# An antibody Fv against a bacterial transglycosylase SLT domain protein

A phenylalanine at the end of a helix, close to the C terminus and surrounded in sequence by charged residues, was the landmark of this site. The target was a bacterial transglycosylase SLT domain-containing protein, and the binder an antibody Fv with a heavy chain (HC) and a light chain (LC). All structures and binding outcomes here were computed, and none was measured.

Target sequence: MVDLPPDMQERVVCSITAAIKYEIPANILLAIAEKEGGKPGQWVRNSNGTHDVGSMQFNTAYLQDLSKYGITADHVAQAGCYAYDLAAWRVRQHIKNDRGDIWTKAANYHSRTPEYNSKYRADLIARAVKWAGWLEERFGGE

Starting design: VH: EVKLLESGPGLVAPSESLSITCTISGFSRPKAVVSWIRQPPGKGLEWLGVIKRSGKTEFNSLFKSRLSITRDNSKSQVFLEMDSLQTDDTAMYYCAKASKGIIFAYWGQGTSVTVSS VL: EIVMTQSPKFMSTSIGDRVNITCKATQNVLGAVTWYQQKPGQSPQALIFLAPNRATGVPARFTGSGSGTDFTLTINNVKSEDLADYFCLQDLQTPFTFGSGTKLEIK

This is the structural model for those sequences.
Amino acid sequence: MVDLPPDMQERVVCSITAAIKYEIPANILLAIAEKEGGKPGQWVRNSNGTHDVGSMQFNTAYLQDLSKYGITADHVAQAGCYAYDLAAWRVRQHIKNDRGDIWTKAANYHSRTPEYNSKYRADLIARAVKWAGWLEERFGGE
Amino acid sequence: EVKLLESGPGLVAPSESLSITCTISGFSRPKAVVSWIRQPPGKGLEWLGVIKRSGKTEFNSLFKSRLSITRDNSKSQVFLEMDSLQTDDTAMYYCAKASKGIIFAYWGQGTSVTVSS
Amino acid sequence: EIVMTQSPKFMSTSIGDRVNITCKATQNVLGAVTWYQQKPGQSPQALIFLAPNRATGVPARFTGSGSGTDFTLTINNVKSEDLADYFCLQDLQTPFTFGSGTKLEIK
Repeated sequence: MVDLPPDMQERVVCSITAAIKYEIPANILLAIAEKEGGKPGQWVRNSNGTHDVGSMQFNTAYLQDLSKYGITADHVAQAGCYAYDLAAWRVRQHIKNDRGDIWTKAANYHSRTPEYNSKYRADLIARAVKWAGWLEERFGGE
Repeated sequence: EVKLLESGPGLVAPSESLSITCTISGFSRPKAVVSWIRQPPGKGLEWLGVIKRSGKTEFNSLFKSRLSITRDNSKSQVFLEMDSLQTDDTAMYYCAKASKGIIFAYWGQGTSVTVSS
Repeated sequence: EIVMTQSPKFMSTSIGDRVNITCKATQNVLGAVTWYQQKPGQSPQALIFLAPNRATGVPARFTGSGSGTDFTLTINNVKSEDLADYFCLQDLQTPFTFGSGTKLEIK
């Protein structure tokens, strides 16, 4: 991933790896990761007292629902691919189970509320087009 | 089915230049992402360089001053040029195409190049 | 440049065995490692890419693991057709660099 700044290499490698594993479009996961813009160890407080955690900005209320599987906020806060792997699984669930086109389903990562989903969706498409071009440049269009 | 085939001179005199052609078939899109890799006898593989979909190139710094990679999309061909060959440039030379997240997904059969006087 | 140190250089094994081949990078390559198989008289073929991902058509008995600097190719239930040379590659940054190879022989 030679033409990326060092701080982007983890995002790109982990996103592509996870997208292949969970059979989702790599450009979509890259777009979500870029849009979320998180970093390892980052905790962003929300007005309702929850936090958005780590590279993929998982909300602590969402993570509480996952605690029955042994998944914790510290897992998604750490460096490496864990947060991207979990995010790819989450996006796969939206694509599998939700209604609408693939962009609406992917934007449910952020919100199922139509107003918030539509804004996220529009930005996601633009980012995903850019990342599709990047992937074609390095790996070809097949 | 994607296939790659290298075509080169076989024998090159020291200090002369090498030109190898990689012909790609079974790929419907022009502008393939293609690398050149070589393997000296009894040694490991060495990446030489790549031509990307845009036509931008990158080279291994050990060979950079001696290498050129170009292509002709109308013929589905990629060309390796290497200058000032010495006996330690004797190797099997491969072209390889990227696909689906694998940088060297399809390899040609290789062409043997011997540098000898 | 990133050096990939591969071991062992040679391995002799029996059908049905489990084989581990390792590569160590001199610096963090994240998960950007590909494993290749080269059967006698043939071109290399990708087995595993981006560390754990299996290339299309590769049997499940081939698995890849590791991240950062330490990577392992595991061949479970070795079969006679697994007679080959095996190589790792890091493709995080140029120059892309290969391990020295492992020759696997079947007893």

Numbering runs sequentially along each chain, and residues without an HC or LC label belong to the target. At the start, the HC loops covered the C-terminal stretch around that phenylalanine, Phe139. The LC lay across the N terminus and the helix from Gln9 to Ile20. Each variant was built on the best design so far, the incumbent, and compared with it.

## HC serine 54 to leucine, HC glycine 101 to valine, LC leucine 30 to threonine

The complex with these three mutations was predicted to be far weaker than the incumbent's. HC Ser54 had hydrogen-bonded to Glu137, HC Gly101 had grazed Phe139, and LC Leu30 had rested against Gln9, Glu10 and Val13. Leucine cannot replace a hydroxyl, but the variant could not be placed reliably, so the cause stayed open.

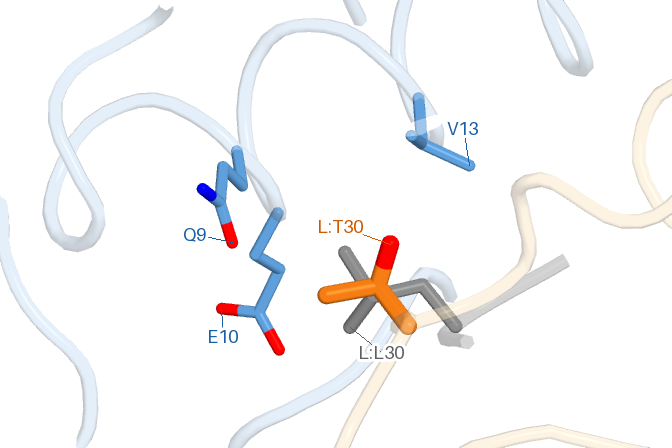
LC leucine 30 to threonine near Gln9, Glu10 and Val13, with the old side chain gray, the new one orange and target residues blue. Each close-up shows one of several predicted models, with close polar atoms joined by dashes; the discussion ignores those that don't recur across predictions.

## HC valine 33 to leucine, HC isoleucine 102 to proline, LC leucine 92 to histidine

Predicted binding deteriorated sharply after these mutations. HC Leu33 shifted from Phe139 toward Glu137, and HC Pro102 lost isoleucine's faint touch on Phe139. LC His92 exchanged main-chain hydrogen bonds with Met1 and Val2 for a bond to the Met8 backbone. New salt bridges to Asp3 and Arg138 apparently did not compensate.

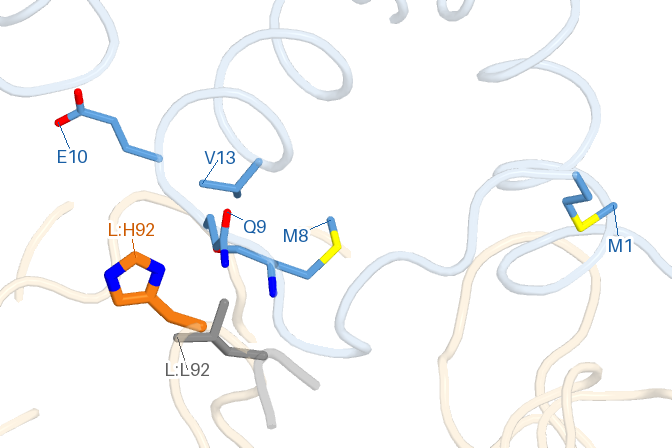
LC leucine 92 to histidine, with Met1, Met8, Gln9, Glu10 and Val13.

## HC isoleucine 102 to tryptophan

The binder with tryptophan here was predicted to underperform the incumbent. The large ring only brushed Phe139, as isoleucine had, while LC Asn53 came away from Ile20. The added bulk may have disturbed the fit without burying more of the target.

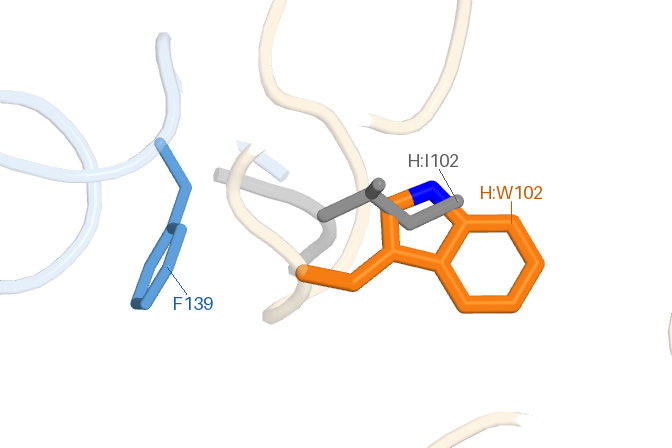
HC isoleucine 102 to tryptophan, with Phe139.

## LC asparagine 53 to aspartate

The aspartate variant was modelled as binding much less tightly. Asparagine had lain against Ile20, whereas aspartate scarcely reached Ile20 or Thr17. The two are nearly the same shape, so the likely problem was a charge that is costly to desolvate beside a hydrophobic side chain.

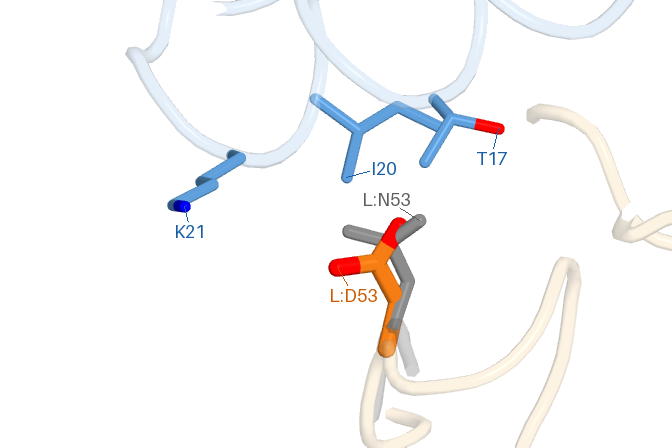
LC asparagine 53 to aspartate, with Thr17, Ile20 and Lys21.

## HC phenylalanine 27 to arginine

Computed binding remained comparable after this mutation. The phenylalanine had leaned on Glu142, but the arginine found no lasting partner despite its complementary charge. HC Arg29 took over the contact, perhaps making the ring dispensable, and the incumbent stayed.

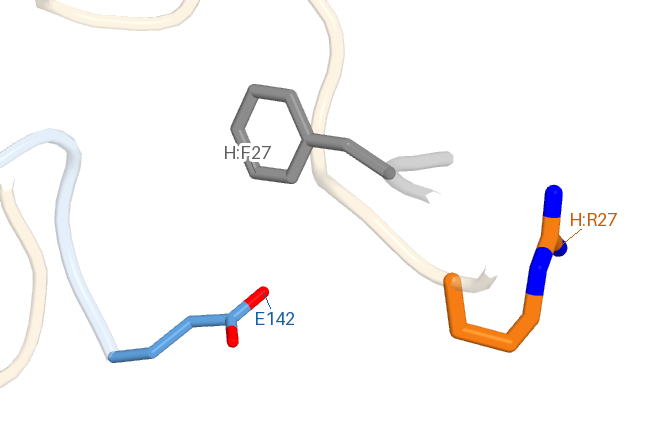
HC phenylalanine 27 to arginine, with Glu142.

## HC serine 54 to glycine

The binder with glycine was predicted to fall far behind the incumbent. Serine had held Glu137 through both backbone and hydroxyl, and glycine kept only the backbone bond. LC Leu50 also lost Thr17. The missing hydroxyl probably mattered, although glycine may also have loosened the loop.

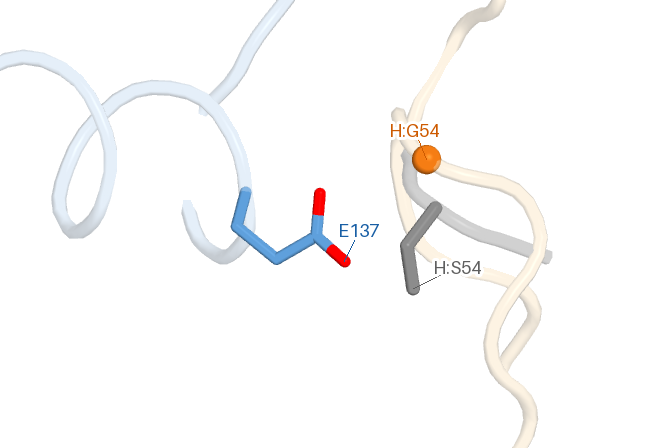
HC serine 54 to glycine, with Glu137.

## HC lysine 100 to arginine, LC leucine 50 to asparagine, LC leucine 92 to methionine

This variant's complex was predicted to be much weaker. HC Arg100 met Glu142 as lysine had. LC Asn50 gained a hydrogen bond to Thr17 but gave up leucine's nonpolar contact with Ile16. LC Met92 touched Met1 and Gln9 without the earlier main-chain bonds to the N terminus. Either LC mutation could have been responsible.

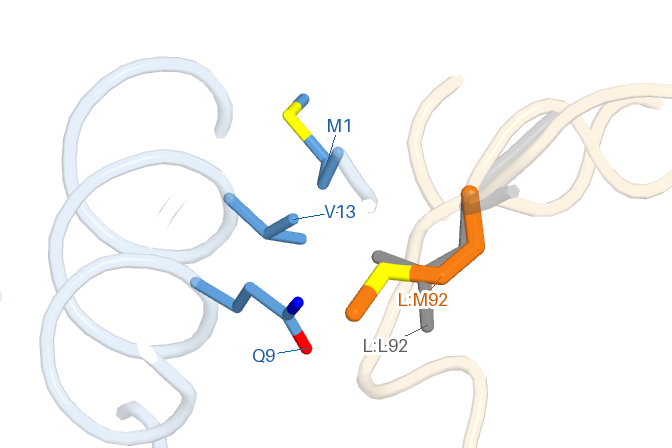
LC leucine 92 to methionine, with Met1, Gln9 and Val13.

## LC leucine 30 to isoleucine

Predicted binding improved with isoleucine, and this variant became the incumbent. The side chain sat against Gln9, Glu10 and Val13, just as leucine had, and the only new feature was HC Glu58 approaching the like-charged Asp3. The contacts did not explain the gain, though a subtly better fit to the helix was possible.

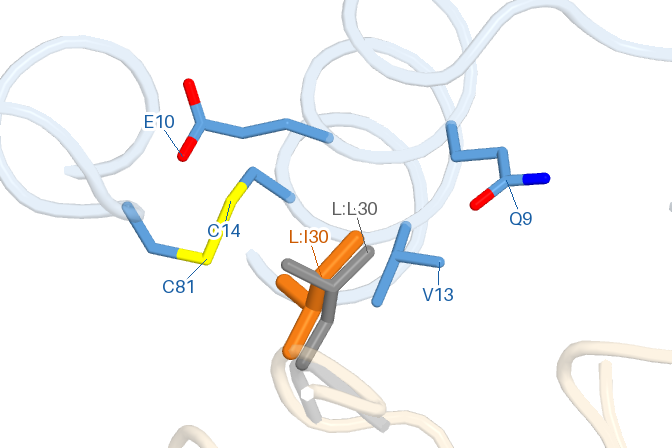
LC leucine 30 to isoleucine, with Gln9, Glu10, Val13, Cys14 and Cys81.

## HC glutamate 58 to leucine, LC proline 52 to alanine, LC aspartate 91 to arginine

The binder with these mutations was predicted to match the incumbent and was not kept. HC Leu58 replaced the unfavorable approach to Asp3 with packing on Val2, and LC Arg91 reached Met1 and Phe139. However, LC Ala52 and LC Leu50 lost Thr17, and LC Asn53 lost Ile20. Gains and losses may have cancelled.

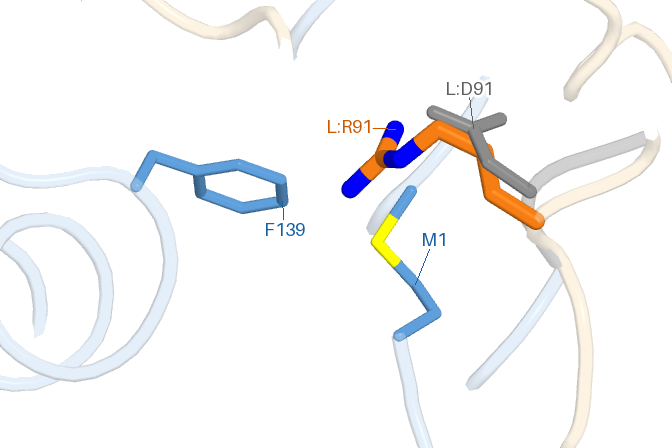
LC aspartate 91 to arginine, with Met1 and Phe139.

## HC arginine 53 to valine, LC leucine 50 to phenylalanine, LC phenylalanine 96 to leucine

This variant was predicted to bind more tightly, and all three mutations were carried forward. Where LC Leu50 had touched Ile16 and Thr17, the phenylalanine also reached Met1, Val13, Ile20 and Phe139, spanning a largely nonpolar patch formed by both ends of the target chain. LC Leu96 picked up Val2, and LC Asn53 now hydrogen-bonded to the backbone of Thr17 and Lys21.

HC Val53 gave up arginine's salt bridge to Glu136 but stayed against Glu136 and Glu137. The new ring was an attractive explanation for the gain, but no variant isolated it.

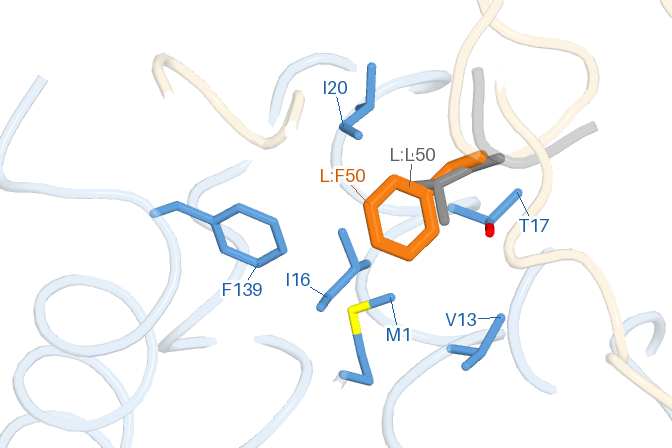
LC leucine 50 to phenylalanine, with Met1, Val13, Ile16, Thr17, Ile20 and Phe139.

## HC serine 54 to alanine, HC isoleucine 102 to phenylalanine, LC isoleucine 30 to leucine

Modelled binding deteriorated severely after these mutations. No reliable arrangement of the complex emerged, so there were no new contacts to read. The variant removed the hydroxyl that bonded Glu137, added bulk near Phe139 and reversed the earlier gain beside Val13. Each echoed a previous result, and all may have contributed.

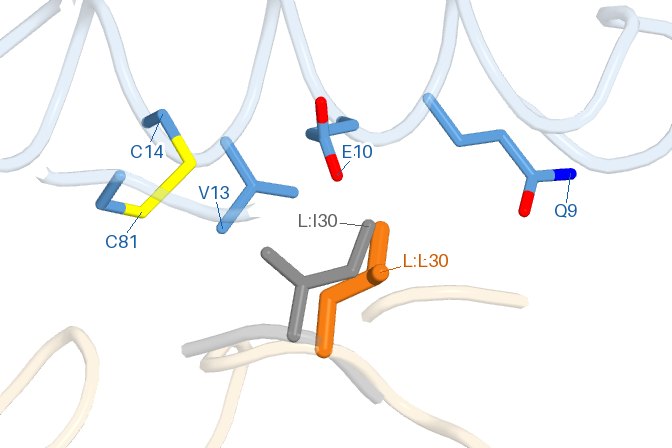
LC isoleucine 30 to leucine, with Gln9, Glu10, Val13, Cys14 and Cys81.

## LC asparagine 53 to aspartate, alongside LC Phe50

The binder with aspartate was predicted to underperform the incumbent. It still touched Ile20 but lost the bonds to the Thr17 and Lys21 backbone, as expected when an amide donor becomes a carboxylate. LC Phe50 slipped off Ile20, and LC Asp91 left Met1 for a salt bridge with Arg138. Aspartate had also been unfavorable before the Thr17 and Lys21 bonds formed, so its charge was probably a liability in itself.

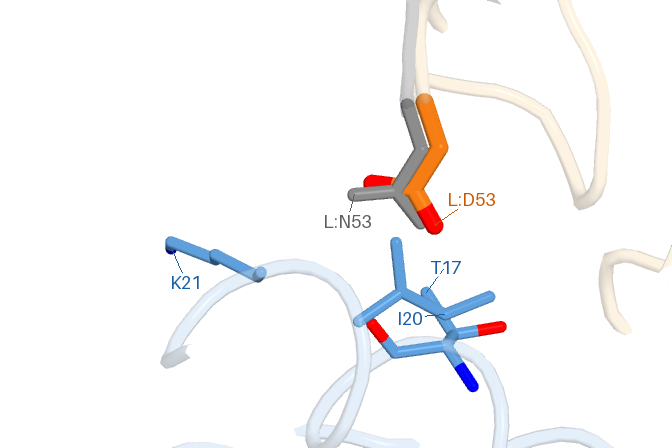
LC asparagine 53 to aspartate, with Thr17, Ile20 and Lys21.

## LC isoleucine 30 to tyrosine

The tyrosine variant was computed to bind about as tightly as the incumbent, which stayed. Its ring covered the same Gln9, Glu10 and Val13. The position evidently had room for an aromatic, so isoleucine's particular shape did not seem essential.

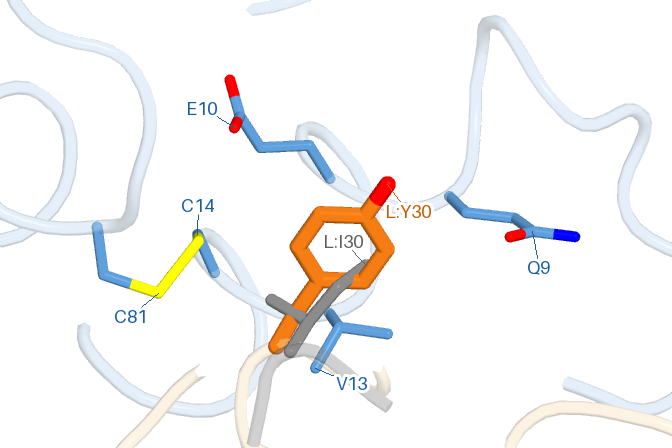
LC isoleucine 30 to tyrosine, with Gln9, Glu10, Val13, Cys14 and Cys81.

## LC isoleucine 30 to tyrosine, LC glycine 31 to phenylalanine, LC phenylalanine 50 to leucine

Predicted binding fell steeply after these mutations. LC Tyr30 kept its usual partners, while LC Phe31 pressed against Thr17 and Cys81, where glycine had only skimmed Val13. LC Leu50 did not reach Val13, Ile20 or Phe139, and LC Asn53 lost its backbone partners. Since tyrosine alone had been tolerated, suspicion fell on the other two mutations.

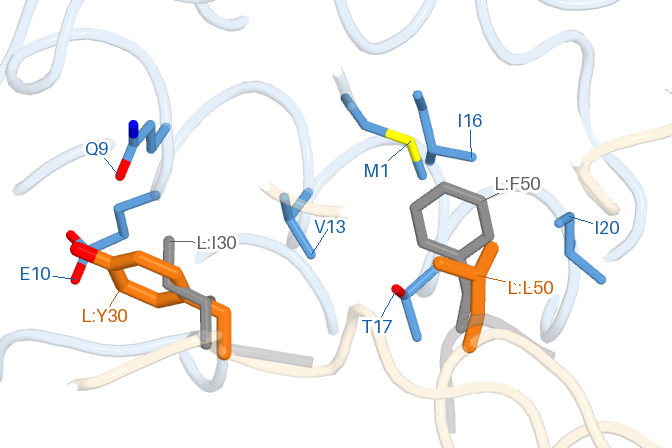
LC phenylalanine 50 to leucine and LC isoleucine 30 to tyrosine, with Met1, Gln9, Glu10, Val13, Ile16, Thr17 and Ile20.

## LC glycine 31 to phenylalanine

The binder with this mutation alone was predicted to trail the incumbent by a wide margin. The ring again met Thr17 and Cys81, so added contact did not mean a better fit. It may have crowded the helix, or the loop may have needed glycine's backbone freedom. This mutation could have accounted for the preceding loss, leaving the role of LC Phe50 unresolved.

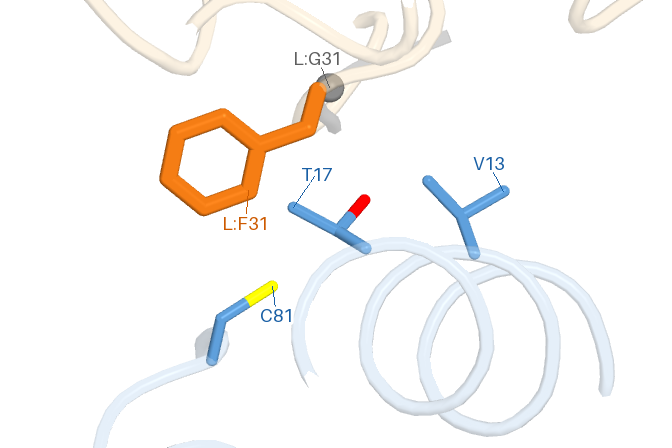
LC glycine 31 to phenylalanine, with Val13, Thr17 and Cys81.

## HC valine 53 to aspartate, HC serine 54 to threonine, HC glycine 101 to asparagine

This variant was predicted to bind far less tightly. HC Asp53 replaced valine's packing with a negative charge beside Glu136. HC Thr54 kept a side-chain hydrogen bond to Glu137, but both positions lost their backbone bonds to it. HC Asn101 put a polar amide against Ile16 and Phe139. Repulsion and poor burial were both plausible, and could not be separated.

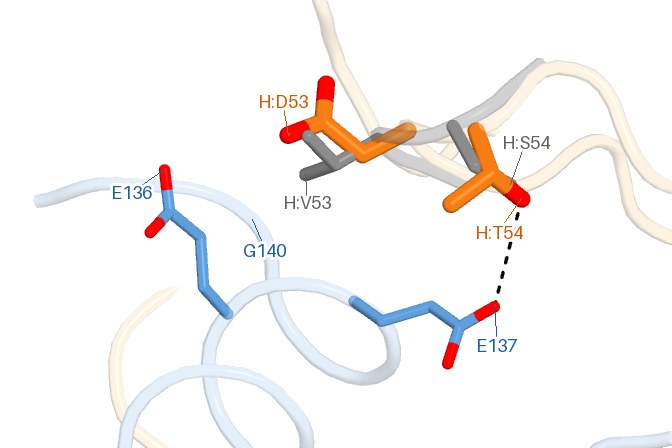
HC valine 53 to aspartate and HC serine 54 to threonine, with Glu136, Glu137 and Gly140.

## HC lysine 52 to phenylalanine

Computed binding remained comparable with phenylalanine, and the incumbent stayed. Lysine had touched Glu137 while lying close to the like-charged Arg138. The ring packed on both and on Val2, but HC Lys56 now approached Arg138, and contacts with Glu136 and Glu142 were lost. The repulsion seemed merely to have moved.

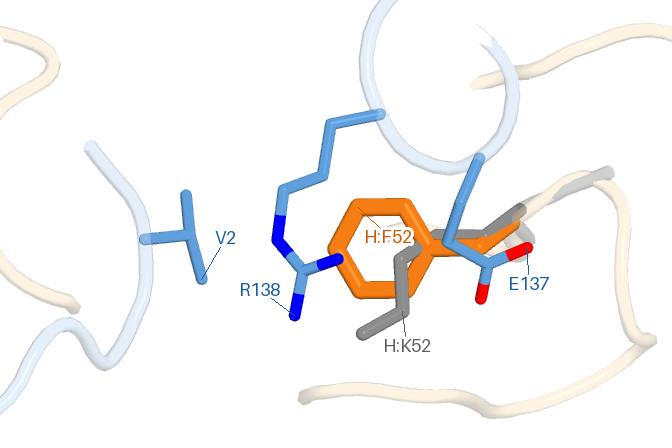
HC lysine 52 to phenylalanine, with Val2, Glu137 and Arg138.

## The final design and what the target favored

The best design carried HC arginine 53 to valine, LC leucine 30 to isoleucine, LC leucine 50 to phenylalanine and LC phenylalanine 96 to leucine. It was predicted to bind far better than the start, with a confidently modelled interface.

Final design: VH: EVKLLESGPGLVAPSESLSITCTISGFSRPKAVVSWIRQPPGKGLEWLGVIKVSGKTEFNSLFKSRLSITRDNSKSQVFLEMDSLQTDDTAMYYCAKASKGIIFAYWGQGTSVTVSS VL: EIVMTQSPKFMSTSIGDRVNITCKATQNVIGAVTWYQQKPGQSPQALIFFAPNRATGVPARFTGSGSGTDFTLTINNVKSEDLADYFCLQDLQTPLTFGSGTKLEIK

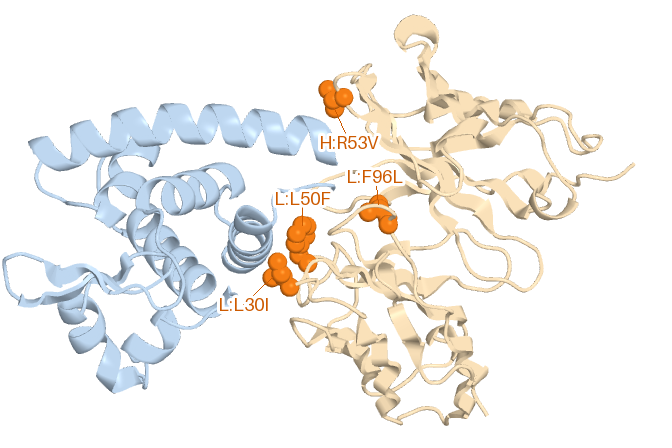
The final complex, with the target pale blue, the binder pale orange and the mutated side chains as orange spheres.

The predictions favored nonpolar cover for the N-terminal helix and Phe139, together with well-placed neutral hydrogen-bond donors. Isoleucine or tyrosine suited LC 30 over Val13, and asparagine suited LC 53 beside Thr17, Ile20 and Lys21. Serine at HC 54 was the preferred partner for Glu137. Phenylalanine at LC 50, leucine at LC 96 against Val2, and valine at HC 53 were favored as a set. HC 27 and HC 52 each tolerated a very different side chain.

The predictions argued against aspartate at LC 53, a ring in place of LC Gly31, tryptophan at HC 102, and stripping HC 54 to glycine. More tentatively, they disfavored an acid facing Glu136 and the loss of main-chain bonding to the N terminus. New salt bridges and extra contacts were not in themselves signs of better predicted binding.